A phenylalanine on a beta strand, close to the end of the chain, is the landmark of this binding site. It belongs to the antibiotic biosynthesis monooxygenase of Leifsonia sp. LS1, which here offers a surface of strands, loops and helices to a helical minibinder of 72 residues.

The target, which may be one domain of the protein: MTMSTTLIATFTARAGEGATVARLIATYADVVRSEPGNERFEPFTDAEDDHRFVVVESYRDDDAFAAHLEARANADFNTELLHHIVEPASVLQFLHPAGA

The starting binder: EESEEEIREEIKEYLRELEREAEDESEINIAIQMAQIFRQVRASEPNSYDLLKRLLRIAKRILRRFKRRKKR

Computed backbone of the complex, before any changes:
Amino acid sequence: MTMSTTLIATFTARAGEGATVARLIATYADVVRSEPGNERFEPFTDAEDDHRFVVVESYRDDDAFAAHLEARANADFNTELLHHIVEPASVLQFLHPAGA
Amino acid sequence: EESEEEIREEIKEYLRELEREAEDESEINIAIQMAQIFRQVRASEPNSYDLLKRLLRIAKRILRRFKRRKKR
Repeated sequence: MTMSTTLIATFTARAGEGATVARLIATYADVVRSEPGNERFEPFTDAEDDHRFVVVESYRDDDAFAAHLEARANADFNTELLHHIVEPASVLQFLHPAGA
Repeated sequence: EESEEEIREEIKEYLRELEREAEDESEINIAIQMAQIFRQVRASEPNSYDLLKRLLRIAKRILRRFKRRKKR
């Protein structure tokens, strides 16, 4: 049985860098959505704080997520992102469908 | 059935192997990301056991890809 991989990534832009992070994630989202196994890549900001980002991601299965992690674009994006956020890395929360 | 601690130790072993096998900047970044993801899985969180099992599976797949590239 194939289980989708669904997660939320959160990170906070450094003071004054909200627009920079927004541009980085928007450009990267187009690349991720073109991946064969990506099902969802939707960036948002907190409604009251445009420096707090939440990305909703879903991949067909664990192989698809592994392929995403192995992609050059993923490495390049994360290397650049870390220069502009307050966290040492984006914070991930893996999810299961509600209502088991 | 493996305990959460046993799974964590197994993941640590695979992460060390990823670091040893990585050869170019892309592979090094992948190994770093896997280690970061693992450090974010805290004990006593809901779903931590299932998440760790998924991470172990992913780490094994990535390691196989690193080793296949090295074969002549």

Every structure here is computed, and every verdict on binding comes from a prediction of the interface, with nothing measured. Each round mutates the parent sequence, meaning the best design up to that point.

## Round 1: Leu51Asp

What happens when Leu51, which rests against the target's Phe94 from the binder's third helix, becomes aspartate? Predicted affinity increases sharply, and Leu51Asp enters the parent sequence.

Asp51 still touches Phe94, but it also meets the target's His96 and hydrogen bonds to it. The likely advantage is a polar partner for histidine, which leucine cannot supply. The binder's second helix gains contacts too, with the target's Ala75, Asn78 and Ala89.

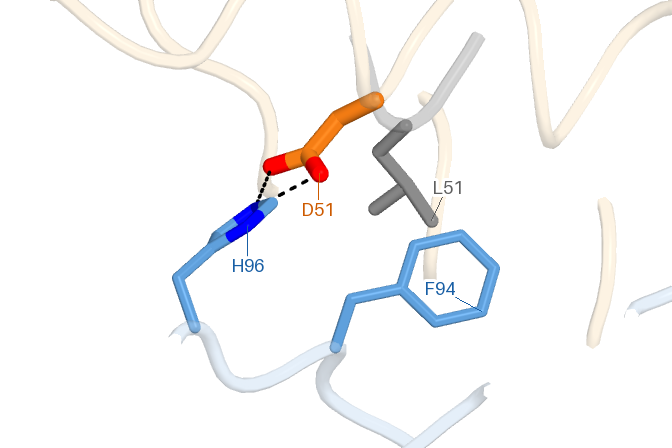
Leu51Asp beside the target's Phe94 and His96, with the old side chain in gray, the new one in orange and target residues in blue. Dashes in these pictures mark polar contacts in a single prediction; a bond that most other predictions lack is treated as absent in the text.

## Round 2: Ile30Gly/Gln40Arg

How does the second helix respond to Ile30Gly/Gln40Arg? In the parent sequence, Ile30 only grazes the target's Leu69, and Gln40 hydrogen bonds to the backbone of its Leu92. The pair ranks far higher, and both mutations are carried forward.

Arg40 lies along the target's Val91 and hydrogen bonds to Gln93, while Gly30 still makes little contact. Binder Ser26 now bonds to the backbone of target Glu70, and binder Gln33 meets Leu69. Arginine's reach may suit the strand, and glycine may let the helix settle closer, but neither can be credited alone.

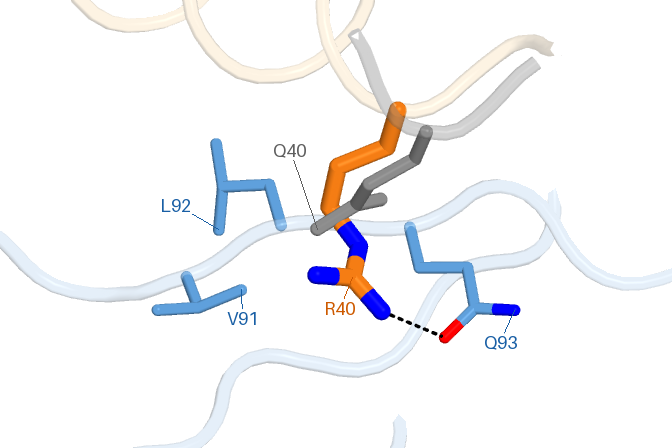
Gln40Arg with the target's Val91, Leu92 and Gln93.

## Round 3: Asp50Arg

Asp50, in the binder's third helix, has no consistent partner on the target, so what does reversing its charge do? Asp50Arg scores far below the parent sequence.

Arg50 reaches the target's Met3 and His96, while binder Asn29 loses touch with target Asn78. The added contacts do not explain the drop. Possibly a positive charge sits poorly so close to the binder's own Arg54.

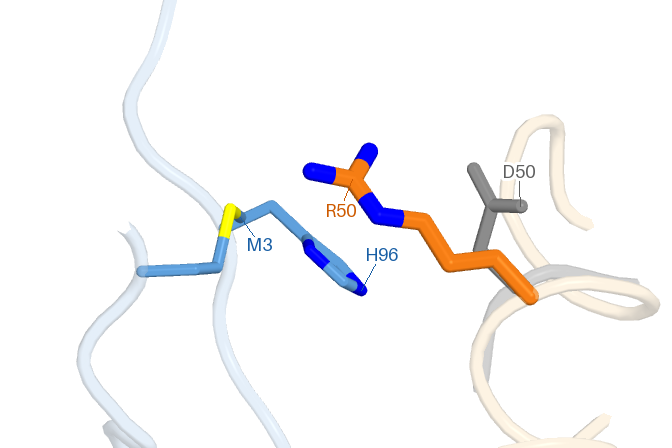
Asp50Arg with the target's Met3 and His96.

## Round 4: Ile11Val/Ser48Arg

What about Ile11Val/Ser48Arg, in the first and third helices, where neither original residue holds a contact with the target? The variant ranks lower, and the parent sequence stays.

The new side chains also stay clear of the target. Elsewhere, binder Asn29 and Arg65 lose their packing against target Asn78 and Glu70, respectively. Any effect is presumably indirect and cannot be assigned to either mutation.

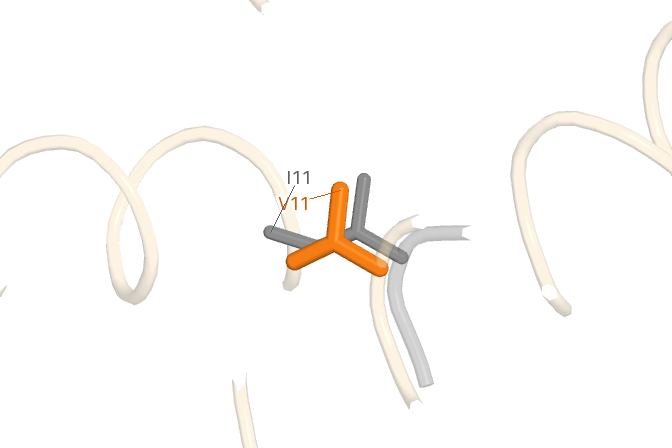
Ile11Val, with no target residue near enough to draw.

## Round 5: Ser26Gly/Arg54Ile

How does the binder fare with Ser26Gly/Arg54Ile? Ser26 hydrogen bonds to the backbone of target Glu70. Arg54 bonds to the target's Thr5 and Ser4 backbone, forms a salt bridge with Asp62 and leans on Phe94. Predicted affinity decreases steeply.

The binder moves on the target, with Gly26 just brushing Glu70 and Ile54 keeping only Phe94. Neither new side chain can hydrogen bond, a plausible reason for the loss, though their shares are unknown.

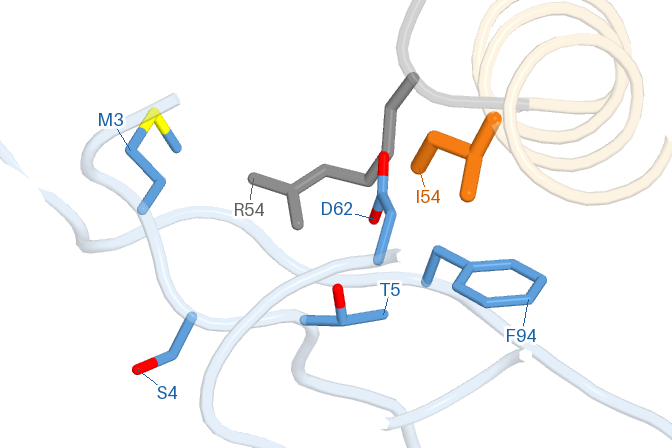
Arg54Ile with the target's Met3, Ser4, Thr5, Asp62 and Phe94.

## Round 6: Arg61Tyr

Binder Arg61 forms salt bridges with the target's Asp62 and Asp63. What does tyrosine do in its place? Arg61Tyr is expected to hurt badly.

The prediction cannot place this variant reliably, so there are no new contacts to read. Neighboring aspartates make a strongly negative patch, and a neutral ring probably serves it less well than arginine's positive tip.

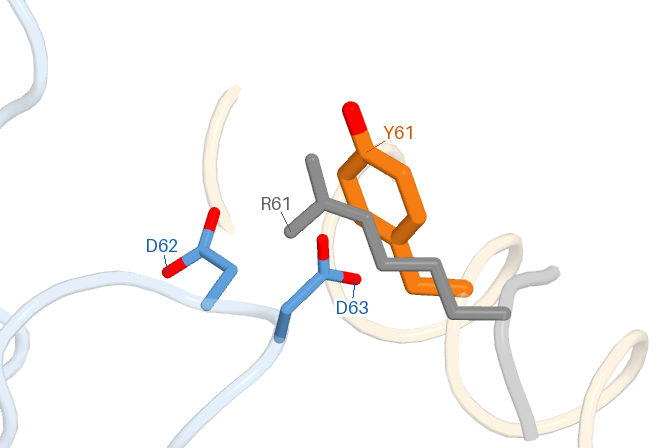
Arg61Tyr laid onto the parent sequence's pose, beside the target's Asp62 and Asp63.

## Round 7: Glu25Pro/Arg54Ile

What comes of Glu25Pro/Arg54Ile? Binder Glu25 sits near the target's Asp76, which is also negative, while Arg54 links Ser4, Thr5, Asp62 and Phe94. This pair ranks far lower than the parent sequence.

No dependable binding arrangement emerges. Proline removes a possible repulsion but can disturb a helix, and isoleucine cannot make arginine's polar bonds. Either might contribute.

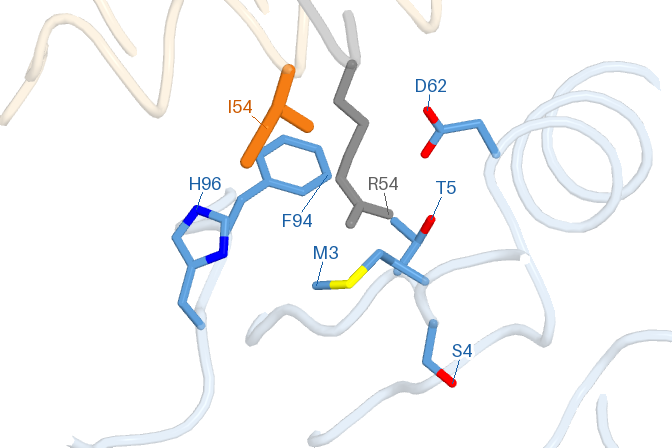
Arg54Ile with the target's Ser4, Thr5, Asp62, Phe94 and His96.

## Round 8: Arg72Gln

The binder's last residue, Arg72, makes no lasting contact with the target. How does glutamine compare? Arg72Gln scores well below the parent sequence, and its placement becomes uncertain.

The contacts offer no explanation. Less positive charge might matter near an acidic surface, but the result could also mean that the prediction is sensitive to small sequence changes.

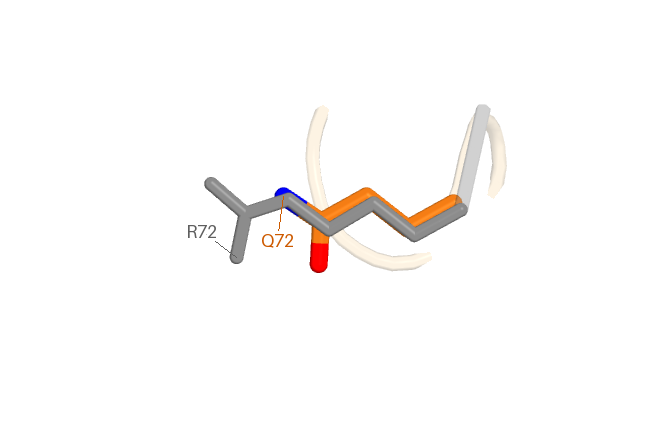
Binder Arg72Gln laid onto the parent sequence's pose, with no target residue close enough to show.

## Round 9: Ser48Arg/Arg65Lys

Where does Ser48Arg/Arg65Lys lead? Ser48 has no regular target partner, whereas binder Arg65 lies against the target's Glu70 in a salt bridge. The result is a large decrease in predicted affinity.

Arg48 finds no partner either, and Lys65 bonds to the backbone of Glu70 in place of the salt bridge. The binder repositions: its Asp24 pairs with the target's Arg72, while its Asn29 leaves Ala75 and Asn78. That rearrangement may be the cost, though either mutation could be behind it.

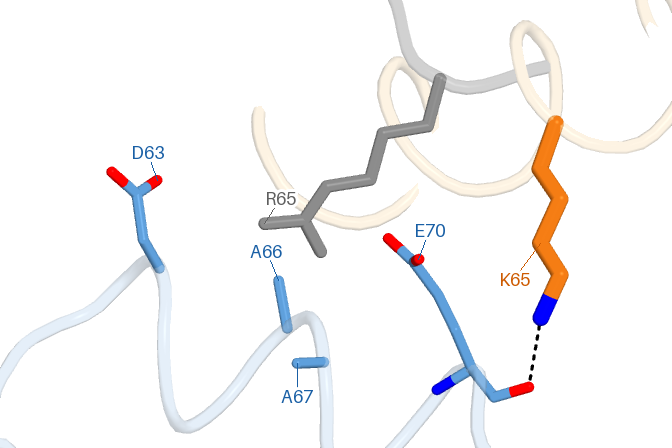
Arg65Lys with the target's Asp63, Ala66, Ala67 and Glu70.

## Round 10: Glu25Pro/Ile58Val

What is the effect of Glu25Pro/Ile58Val? Glu25 neighbors the target's acidic Asp76, and Ile58 nestles among its Asp62, Phe65, Ala66 and Phe94. Together the mutations are expected to hurt considerably.

The model settles on no trustworthy pose. Valine is a carbon shorter and could leave a gap in this largely hydrophobic spot, but the accompanying proline prevents a clean reading.

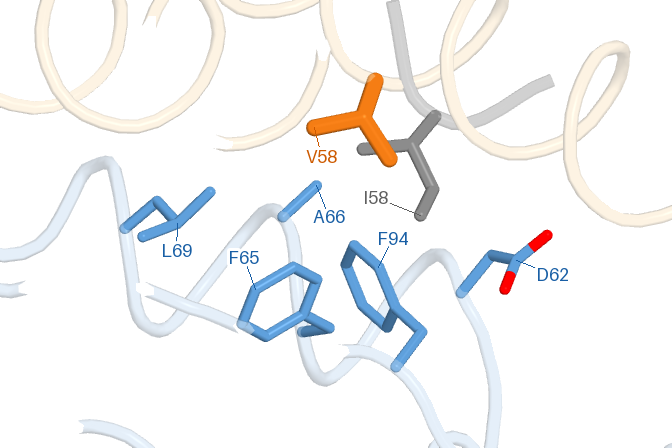
Ile58Val with the target's Asp62, Phe65, Ala66, Leu69 and Phe94.

## Round 11: Ile62Leu

Binder Ile62 touches Ala66, Leu69 and Glu70 on a target helix. How does leucine, its isomer, compare? Ile62Leu ranks much lower.

Leu62 keeps Ala66 and Glu70 but misses Leu69, and binder Asn29 parts from target Asn78. Since size and hydrophobicity hardly change, shape is the likely issue: isoleucine branches nearer the backbone and seems to fit this helix better.

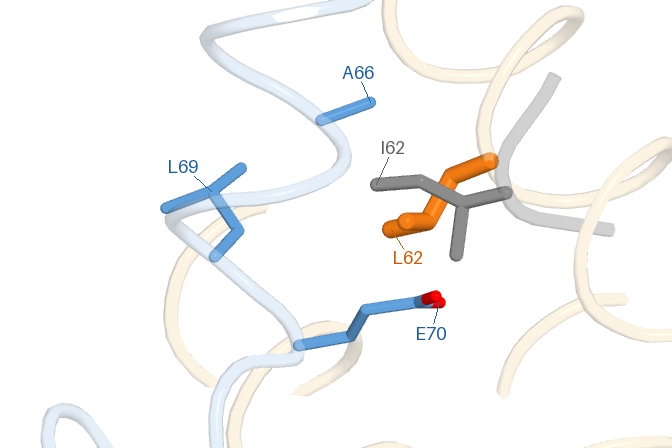
Binder Ile62Leu with the target's Ala66, Leu69 and Glu70.

## Round 12: Arg54Leu

What does Arg54Leu do to a position that contacts the target's Ser4, Thr5, Asp62 and Phe94? Predicted affinity decreases by a wide margin.

Leu54 still touches Asp62 and Phe94, but the hydrogen bonds and salt bridge are gone, and binder Asp51 no longer rests against target His96. This mutation comes alone and agrees with both Arg54Ile variants, suggesting that hydrophobic contact cannot replace arginine's polar network.

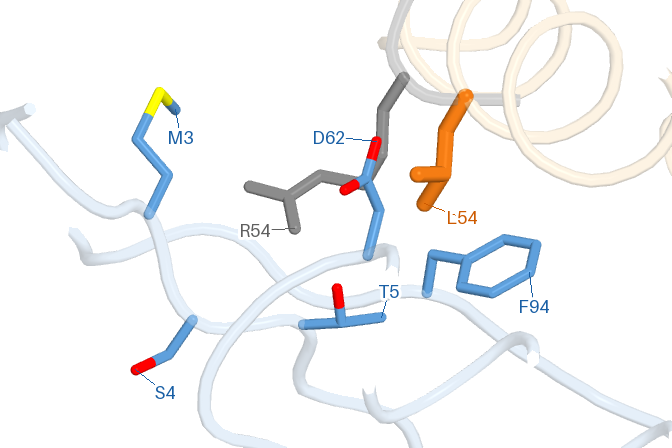
Arg54Leu with the target's Met3, Ser4, Thr5, Asp62 and Phe94.

## Round 13: Gly30His

Gly30 merely skims the target's Leu69, so what happens with a histidine there? Gly30His scores below the parent sequence.

His30 contacts Leu69 and hydrogen bonds to target Asn74, but its neighbors change partners. Binder Ser26 loses its bond to Glu70, Gln33 leaves Leu69, and Asn29 trades Ala75 for Leu82 and Ala89. The first two of these contacts appeared when glycine arrived in round 2, so a bulky residue here may keep the helix from its preferred seat.

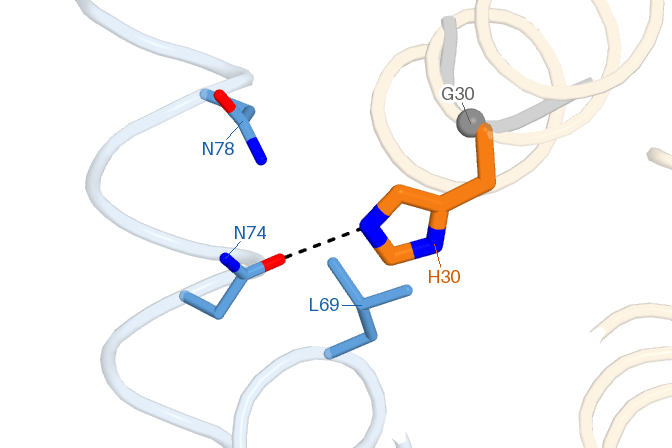
Gly30His with the target's Leu69, Asn74 and Asn78, the old binder laid onto the new pose.

## Round 14: Glu25Pro/Arg61Tyr

How does Glu25Pro/Arg61Tyr perform, replacing both the glutamate near target Asp76 and the arginine that bridges Asp62 and Asp63? It ranks far lower than the parent sequence.

Pro25 brushes the target's Ala75, and Tyr61 lies against Asp63 and Ala66 without salt bridges. Binder Ser26 also loses its bond to Glu70. Arg61Tyr carries a heavy penalty by itself, so the missing charge could be explanation enough, leaving proline's role unclear.

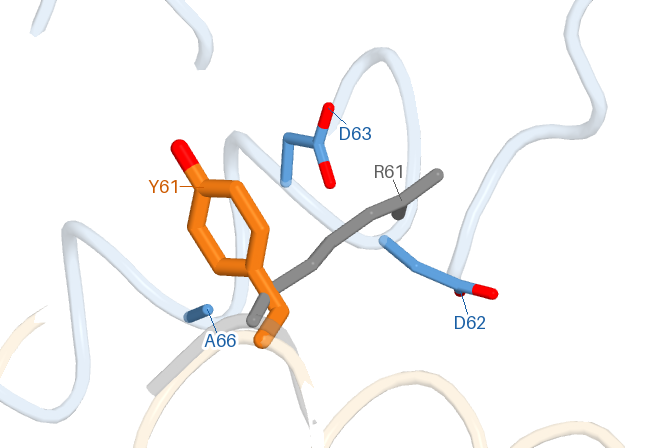
Arg61Tyr with the target's Asp62, Asp63 and Ala66.

## Round 15: Arg65Met

What if binder Arg65, the salt bridge partner of target Glu70, becomes methionine? Arg65Met is expected to hurt a great deal.

The prediction leaves the binder's position unresolved. Methionine is long and flexible but uncharged, so losing the attraction to Glu70 is a reasonable suspect.

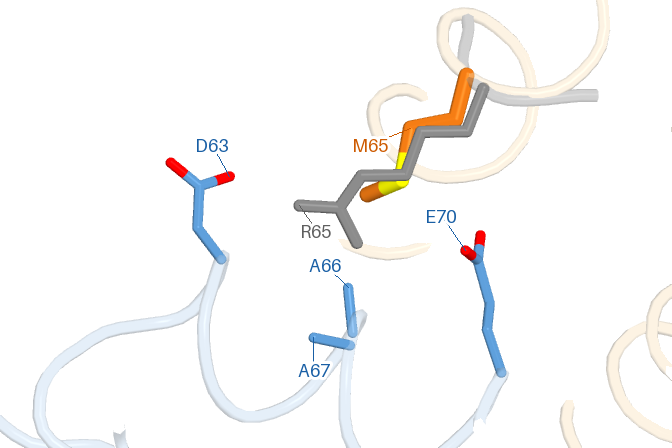
Arg65Met with the target's Asp63, Ala66, Ala67 and Glu70.

## Round 16: Asp50Arg/Arg65Lys

And how does Asp50Arg/Arg65Lys do, given that Asp50 has no firm target contact and Arg65 pairs with Glu70? The combination scores far below the parent sequence.

Arg50 hydrogen bonds to the target's His96, and this time Lys65 preserves the salt bridge to Glu70. These contacts do not account for the loss. Asp50Arg alone already ranks far lower, so the result says little against lysine itself.

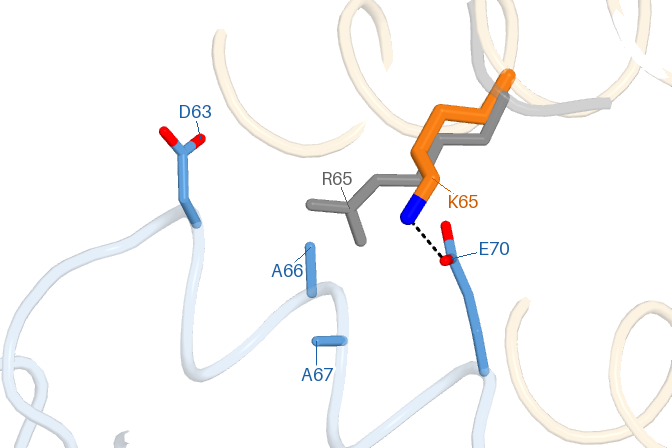
Arg65Lys beside the target's Asp63, Ala66, Ala67 and Glu70.

## What the target wants

The best design is the one from round 2, Ile30Gly/Gln40Arg/Leu51Asp. It ranks far higher than the start and has a confidently predicted interface.

Its sequence: EESEEEIREEIKEYLRELEREAEDESEINGAIQMAQIFRRVRASEPNSYDDLKRLLRIAKRILRRFKRRKKR

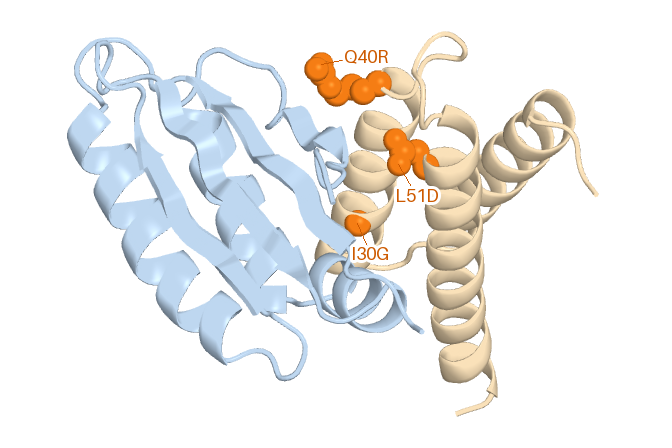
The final complex, with the target in pale blue, the binder in pale orange and side chains that differ from the start as orange spheres.

The predictions favor a third helix that presents arginines to the target's acidic residues. Binder Arg54 joins Asp62 to Ser4 and Thr5, Arg61 spans Asp62 and Asp63, and Arg65 meets Glu70. Every uncharged replacement tried at these positions ranks far lower. Arg57 also pairs with Asp62, but is untested.

Beside those charges, the modelled interface uses hydrophobic side chains at binder positions 34, 37, 55, 58 and 62 to cover the target's Phe65, Ala66, Leu69 and Phe94. Isoleucine is preferred over leucine at 62. At the edge of this patch, aspartate at 51 is favored as a partner for target His96.

On the second helix, the best design combines Ser26 against the backbone of target Glu70, a tiny residue at 30 and Arg40 reaching the strand at Val91 and Gln93. The predictions argue against histidine at 30, arginine at 50 and glutamine at the binder's tail. Variants with proline at 25 or arginine at 48 also rank lower, although neither mutation is tested alone.